Client: The target is a bacterial DUF5655 domain-containing protein, with this sequence: MELILEEESISANSMKNCHKIMLDIFGDDVRLVKYWGPVQMNVFYLEYHYSPCDYKIILECERGFIVIKVQNTDGDVFRPSMLFPEAKHFHYAAVEKDVLQLTELTRKAIKENLIIFEPA

The starting minibinder is: DDLAFRFWFYIDAGADKNPEARRLALRFLRVANDDGDSPEGREEMREILGQMEPIVMRELAEAAA

This is the structural model for those sequences.
């Protein structure tokens, strides 16, 4: 599906940039399947289907900072912060290098088979 | 970290729509991208929020009149 946001704002631009980076990093392996927001305090989420492994990849933004979750078909979760020291600090949706770093670490975990899923 | 909270509070209060406040907001984000992890960068971000505050408060006061 396409990301369609009616408003033009710094919050909406941050959400669009997150989506662009997800598509740039994952390419045809992901498609947007669900989204919500943005609402006050830069709150939104983007949910993707990752076709090679049938994962959900969920980018959530809360008060300006993002978390990425990878979820298998059983609902078990992985976050890059569970594995990578670089992912353990705040990453801001409006800061392009932060979104790139977190997205690239997520891709690395998937591609290098580093994920150990935990119950949600 | 109060920096992100203050920033988005000012954005929601109208800073995104005032040209001077918007310019400061974009500069805040550029510093966050380039230097957000350093003490110097974080101090500059805090200073920018301080410059945004009176602009936002002036706009709110004028709208209430």
């Amino acid at each position: 599906m396409e990301l369609i946001l009616e408003e033009e704002s710094i919050s909406a631009n941050s959400m669009k940039n997150c989506h662009k980076i997800m598509l740039d990093i994952f390419g045809d392996d992901v498609r947007l399947v669900k989204y919500w927001g943005p609402v006050q305090m830069n709150v939104f989420y983007l949910e993707y289907h990752y076709s090679p492994c049938d994962y959900k990849i969920i980018l959530e933004c809360e008060r300006g900072f993002i978390v990425i979750k990878v979820q298998n078909t059983d609902g078990d979760v992985f976050r890059p912060s569970m594995l990578f020291p670089e992912a353990k600090h705040f990453h801001y949706a409006a800061v392009e290098k932060d979104v790139l770093q977190l997205t690239e670490l997520t891709r690395k975990a998937i591609k290098e088979n580093l994920i150990i899923f935990e119950p949600a | 970290d109060d920096l992100a909270f203050r920033f988005w509070f000012y954005i929601d209060a109208g800073a995104d729509k005032n040209p001077e406040a918007r310019r400061l907001a974009l500069r805040f984000l550029r510093v966050a991208n380039d230097d957000g992890d350093s003490p110097e960068g974080r101090e500059e971000m805090r200073e920018i929020l301080g410059q945004m505050e009176p602009i936002v408060m002036r706009e709110l006061a004028e709208a209430a009149a």

Consultant: Every structure and outcome here comes from computational prediction, not from a binding experiment.

Client: The first mutant combines Trp8Gln, Asp16Phe and Leu26Ile. Binder Trp8 lies against target Ile10, Ser11, Met41, Asn42 and Gly64. Asp16 touches target Ser9 and hydrogen-bonds to the backbone of Ile10, which Leu26 also contacts. Should these edits go into affinity maturation?

Consultant: No; they are predicted to undermine binding severely, and no reliable complex emerges. Losing a broad aromatic surface and a hydrogen bond could both matter, but the blame cannot be divided here.

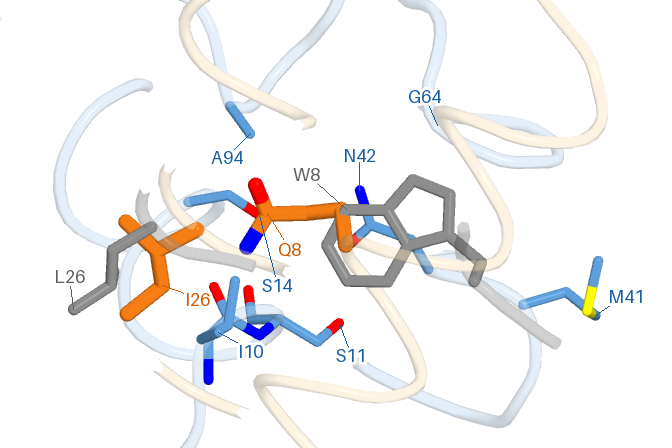
Trp8Gln and Leu26Ile overlaid on the parent pose near target Ile10, Met41 and Asn42, with old side chains gray, new ones orange and target residues blue. Dashes in these pictures mark polar contacts in a single prediction; only those that persist from model to model count as bonds in the text.

Client: Take Asp12Phe, Leu26Met and Asn33Tyr together. Binder Asp12 touches target Gln40 and hydrogen-bonds to the Met41 backbone, Leu26 meets target Ile10, and Asn33 meets target Val95. Does binding rise?

Consultant: No, predicted binding falls sharply, leaving the placement uncertain. Phenylalanine cannot keep Asp12's hydrogen bond, though either other edit may contribute.

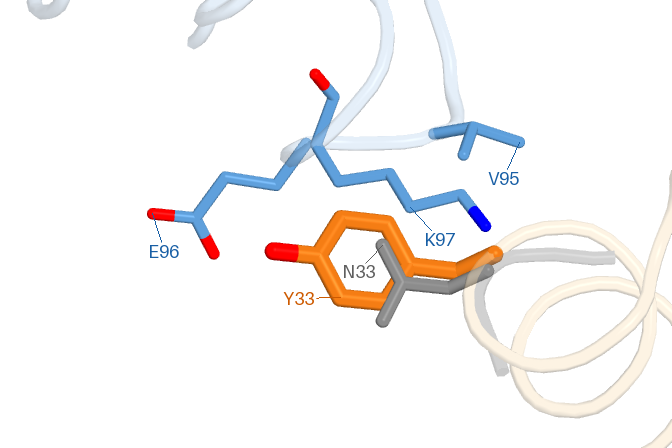
Asn33Tyr overlaid on the parent pose beside target Val95, Glu96 and Lys97.

Client: Asp12Asn alone changes the first-helix residue that bonds to the target's Met41 backbone. Does this mutant outperform the parent sequence?

Consultant: No, it underperforms badly in the prediction, with no dependable docking. Asparagine is nearly the same size but neutral, so the site probably needs the carboxylate, a strong acceptor for a backbone NH.

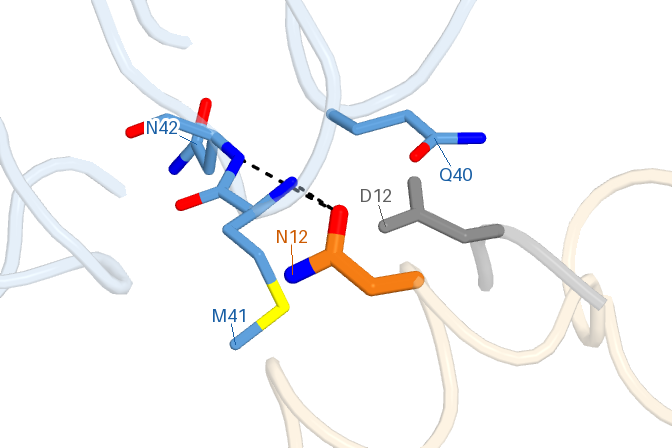
Asp12Asn beside target Gln40, Met41 and Asn42.

Client: Ala25, in the binder's second helix, just grazes target Ile10. Would Ala25Asp make a stronger or weaker binder?

Consultant: Much weaker, by prediction, and its position becomes unclear. A charge beside a hydrophobic side chain may have to shed water without gaining a partner.

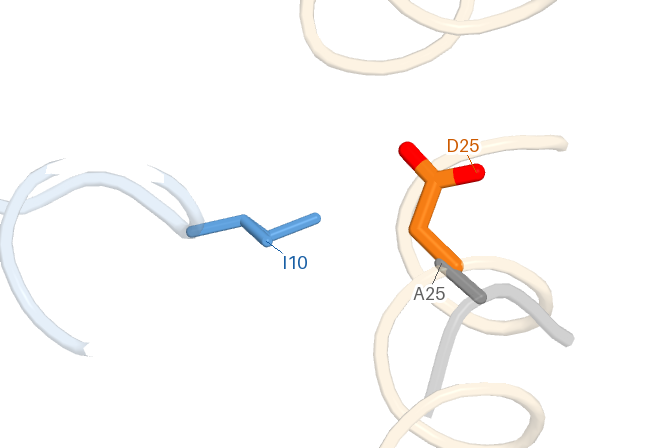
Ala25Asp near target Ile10.

Client: Should Leu26Ile go forward by itself? Binder Leu26 rests against target Ile10.

Consultant: No; it seems to weaken predicted binding, though less than the triple mutant containing it. No trustworthy pose results. Isoleucine is equally hydrophobic, but branching near the backbone may suit this helix or contact less well.

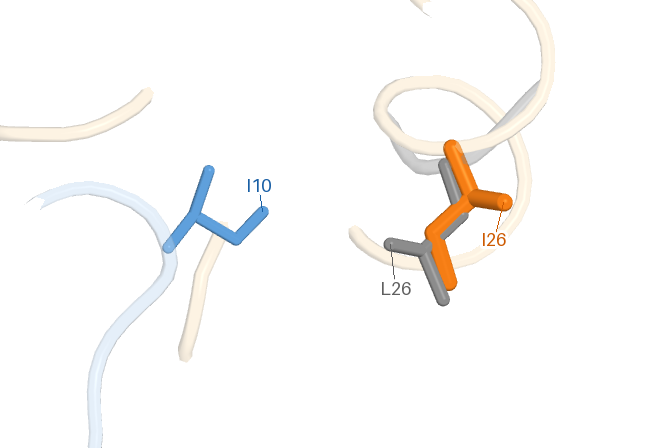
Leu26Ile next to target Ile10.

Client: Arg6, in the binder's first helix, has no consistent contact with the target. Determine whether binding rises after Arg6Asp.

Consultant: No, predicted binding stays about flat. Aspartate finds no lasting partner either, which probably explains why reversing the charge is tolerated. The parent sequence keeps Arg6.

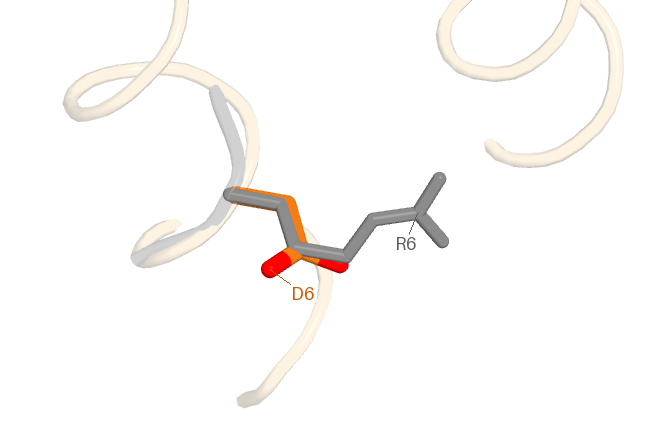
Arg6Asp, with no target residue close enough to draw.

Client: Asp12Glu keeps the charge of the binder residue that touches target Gln40 and bonds to Met41. Does it beat the parent sequence?

Consultant: No, it is predicted to do far worse, without a convincing complex. The extra methylene probably misplaces the carboxylate. Together with Asp12Asn, this suggests that both charge and length matter.

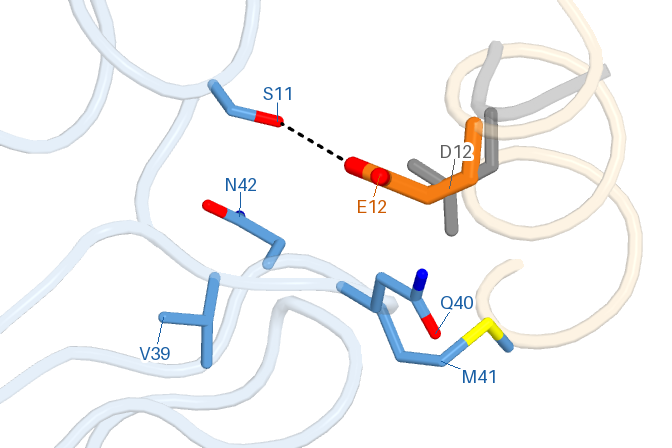
Asp12Glu near target Gln40, Met41 and Asn42.

Client: Consider Phe9Leu, Asn33Glu and Asp37Ser. Binder Phe9 brushes target Met41, Asn33 sits against target Val95, and Asp37, in a loop, forms a salt bridge with target Lys97. Stronger or weaker?

Consultant: Stronger, in the prediction, so all three enter the parent sequence. Leu9 still only brushes Met41, and Ser37 gives up the salt bridge. Glu33 contacts target Val95 and Glu96 and hydrogen-bonds to the backbones of Glu96 and Lys97, while its own backbone also bonds to Lys97. Those bonds may outweigh the nearby like charge of Glu96, but this mutant cannot separate the edits.

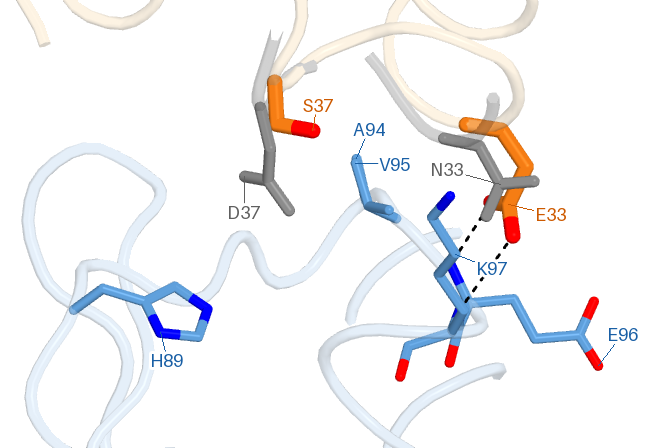
Asn33Glu and Asp37Ser near target Val95, Glu96 and Lys97.

Client: Glu33Asn reverts only the binder residue bonded to target Glu96 and Lys97, keeping Leu9 and Ser37. Should it go into maturation?

Consultant: No; it seems to damage predicted binding heavily, and the docking becomes unreliable. So Glu33 matters in this background, probably because the shorter, neutral asparagine cannot hold that stretch of target backbone as well.

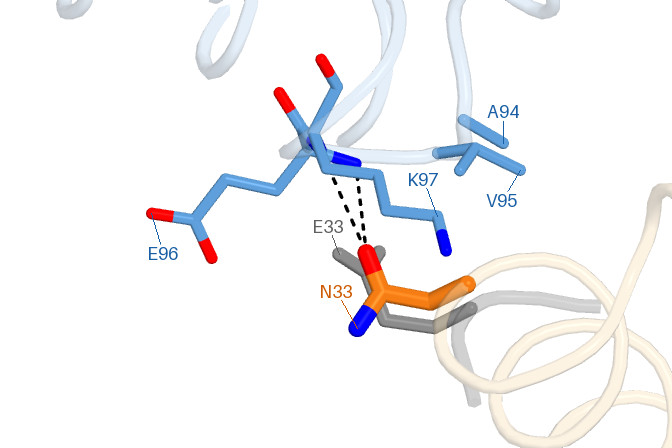
Glu33Asn beside target Val95, Glu96 and Lys97.

Client: Binder Ala32, in the second helix, makes slight contact with target Val95. Does binding rise with Ala32Lys?

Consultant: No, it is predicted to drop steeply, with no settled binding mode. A long, charged side chain may crowd the approach to Val95 and disturb the neighboring binder Glu33.

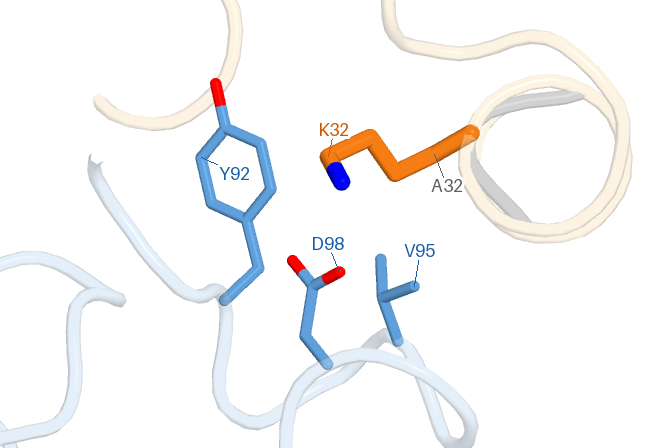
Ala32Lys overlaid on the parent pose near target Tyr92, Val95 and Asp98.

Client: In the current parent sequence, loop residue Asp16 touches target Ile10 but lacks its earlier hydrogen bond. Does the Asp16Glu mutant do better?

Consultant: Yes, it outperforms in the prediction and becomes the parent sequence. Glu16 contacts target Ser9 and Ile10 and restores the bond to the Ile10 backbone. The added length probably helps it reach, although the same edit was unfavorable at binder position 12.

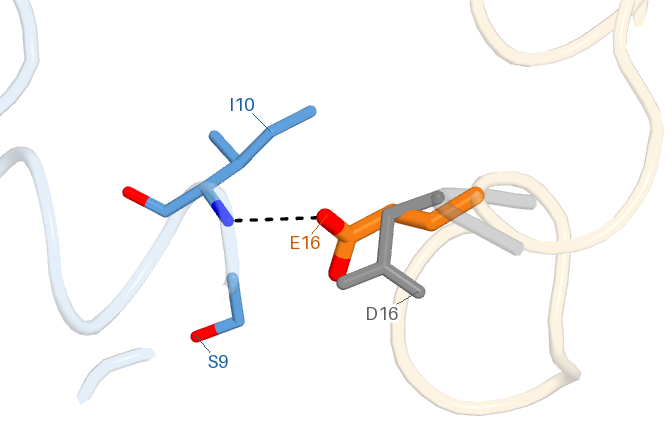
Asp16Glu beside target Ser9 and Ile10.

Client: With Glu16 in place, binder Glu33 still touches target Val95 and bonds to Glu96 and Lys97. Would Glu33Asn now be stronger or weaker?

Consultant: Far weaker again, as modelled. Asn33 keeps only the bond from its own backbone to Lys97. The glutamate side chain's interactions are gone, and Glu16 apparently cannot compensate.

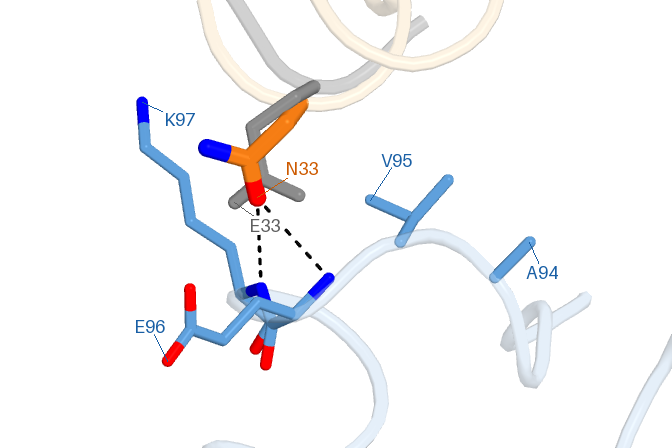
Glu33Asn in the Glu16 background, near target Val95, Glu96 and Lys97.

Client: Should Trp8Ser go forward? Binder Trp8 extends from the first helix to target Ile10, Ser11, Met41 and Asn42, alongside Gly64.

Consultant: No; it is expected to undermine binding greatly, and no credible pose remains. Serine probably leaves most of the space filled by the indole ring empty. That also makes Trp8Gln a plausible contributor to the first mutant's loss.

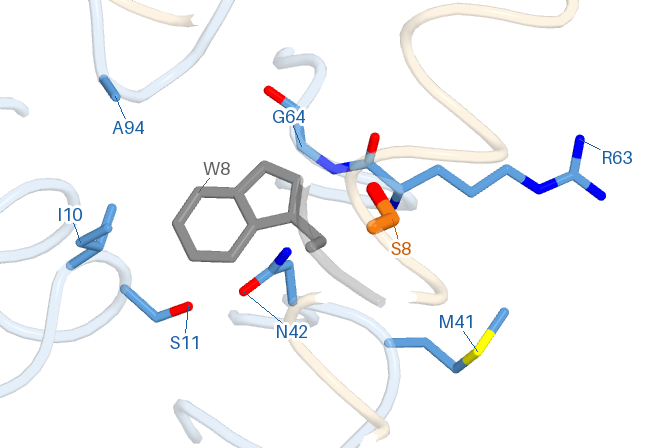
Trp8Ser among target Ile10, Ser11, Met41, Asn42 and Gly64.

Client: Binder Leu29, in the second helix, now lightly touches target Ile10 and Ala94. Determine whether binding rises after Leu29Ile.

Consultant: No, predicted binding falls a long way. Ile29 settles against Ala94, while binder Asp1 gains contact with target Phe65 and binder Glu33 with target Lys97. These contacts do not explain the loss. As at position 26, the altered branching may fit the helix poorly.

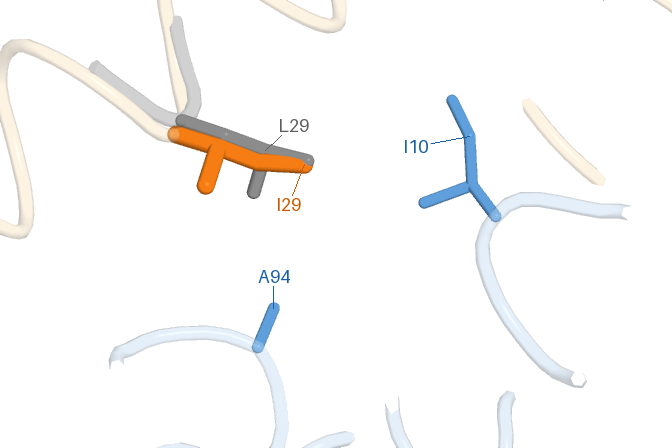
Leu29Ile near target Ile10 and Ala94.

Client: Asp34, also in the binder's second helix, only skims target Lys97. Does Asp34Tyr outperform the parent sequence?

Consultant: No, it is predicted to underperform by a wide margin. Tyr34 makes no persistent target contact. Losing a negative charge near the lysine may matter, but so slight a contact hardly accounts for the size of the drop.

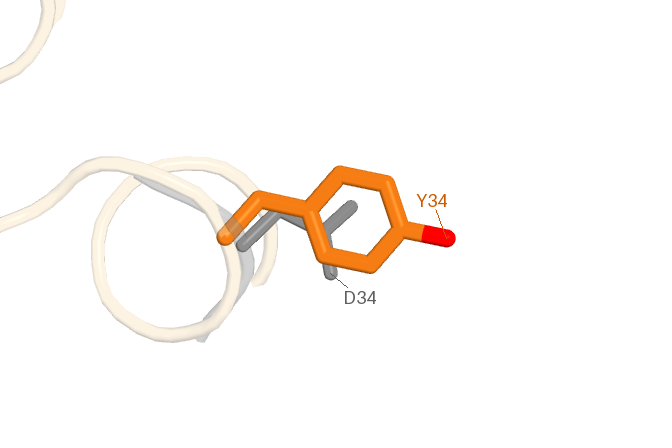
Asp34Tyr, with no target residue within drawing range.

Client: Ala4, early in the binder's first helix, lies against target Tyr92. If Ala4Asn were made, would you call the result stronger or weaker?

Consultant: Stronger, by prediction, and Asn4 joins the parent sequence. It keeps the Tyr92 contact and adds a hydrogen bond to the backbone of target Arg63. The amide likely supplies an anchor that alanine's methyl group cannot.

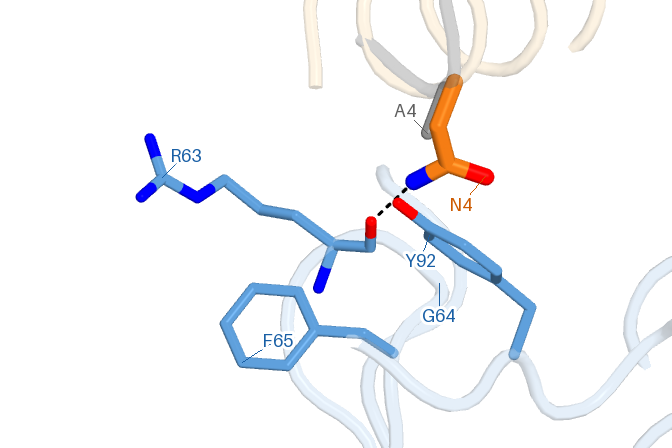
Ala4Asn near target Arg63, Gly64, Phe65 and Tyr92.

Client: Binder Glu16 touches target Ser9 and bonds to the Ile10 backbone. Should Glu16Tyr go into maturation?

Consultant: No; it seems to cut predicted binding drastically, leaving the arrangement in doubt. A bulky, neutral ring probably cannot put an acceptor where the carboxylate sat. The first mutant, with Phe16, fits that reading, though it carried other edits.

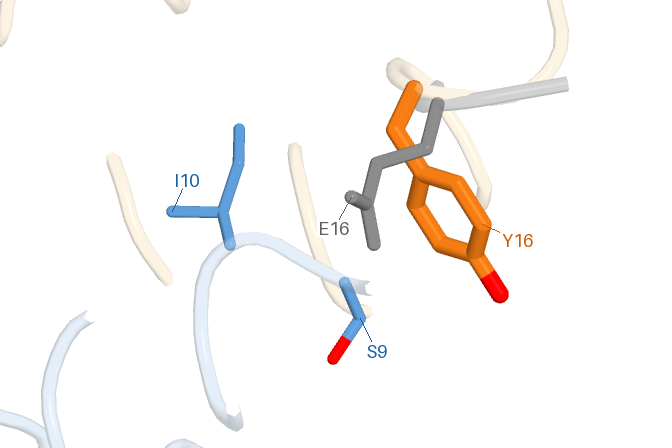
Glu16Tyr beside target Ser9 and Ile10.

Client: Binder Glu33 contacts target Val95 and bonds to the Glu96 and Lys97 backbones, close to Glu96's negative charge. Does binding rise with Glu33Phe?

Consultant: No, it falls markedly in the prediction. Phe33 touches Val95 and Lys97 but makes no hydrogen bonds. The first helix's contacts shift too: binder Asn4 trades target Arg63 and Tyr92 for Phe65, binder Trp8 gains target Arg63 and Gly64, and binder Phe7 loses target Ile10. Removing the charge repulsion apparently does not repay the lost bonds.

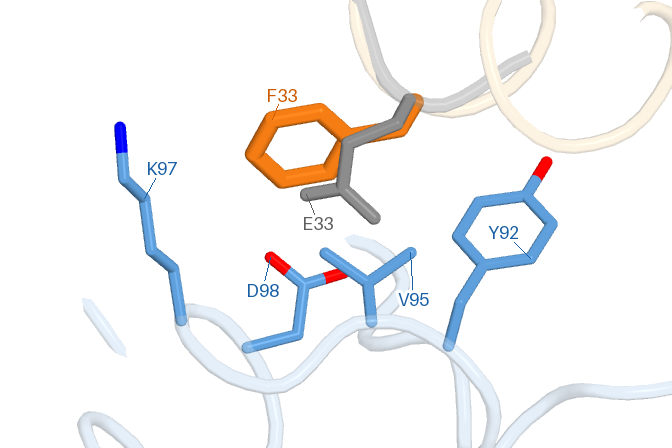
Glu33Phe near target Val95 and Lys97, with the parent binder overlaid on the new pose.

Client: Ala32Gly removes the binder methyl group that grazes target Val95. Does this mutant beat the parent sequence?

Consultant: No, its predicted binding is far poorer. Gly32 has no stable target contact, binder Phe7 loses target Ile10, and binder Phe5 picks up target Arg63. Glycine may loosen the helix that presents Glu33. Given the lysine result, alanine seems to offer both small size and helix stability.

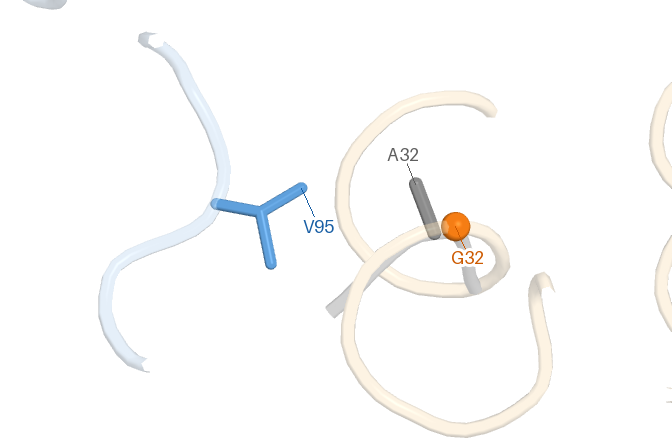
Ala32Gly near target Val95.

Client: Which design is best overall?

Consultant: The one carrying Ala4Asn, Phe9Leu, Asp16Glu, Asn33Glu and Asp37Ser. It is predicted to bind far better than the start, with a confidently modelled interface.

Its sequence is: DDLNFRFWLYIDAGAEKNPEARRLALRFLRVAEDDGSSPEGREEMREILGQMEPIVMRELAEAAA

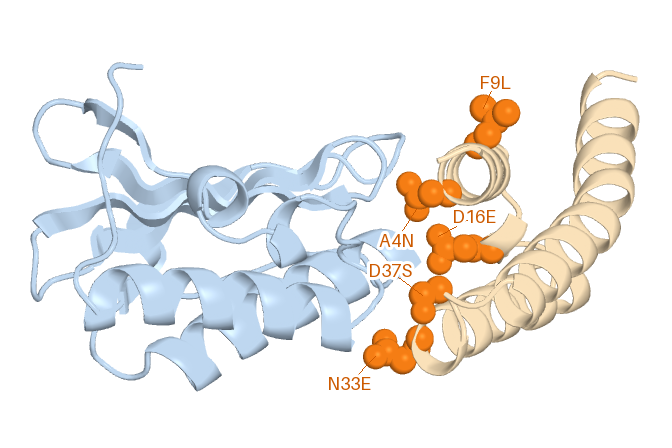
The final complex, with the target pale blue, the binder pale orange and side chains that differ from the start shown as orange spheres.

Client: What does this target want from a binder?

Consultant: The predictions favor a hydrophobic center surrounded by hydrogen bonds to the target's backbone. Binder Trp8 supplies a large aromatic surface against target Ile10, Ser11, Met41 and Asn42. Binder Phe7 and Leu26 also cover Ile10, and binder Phe5 meets Met41.

Around that center, each polar side chain seems to need the right reach: binder Asp12 for target Met41, Glu16 for target Ile10, Glu33 for target Glu96 and Lys97, and Asn4 for target Arg63. Binder Asn4 and Asp1 also engage target Tyr92, though Asp1, Phe5 and Phe7 were never varied.

The predictions argue against shrinking binder Trp8, replacing those carboxylates with amides or aromatic rings, or lengthening Asp12. They also favor leucine over isoleucine at binder positions 26 and 29, and keeping Ala25, Ala32 and Asp34 despite their faint contacts. Binder position 6 tolerates a charge reversal, and the Asp37 salt bridge appears dispensable in a design that has Leu9 and Glu33.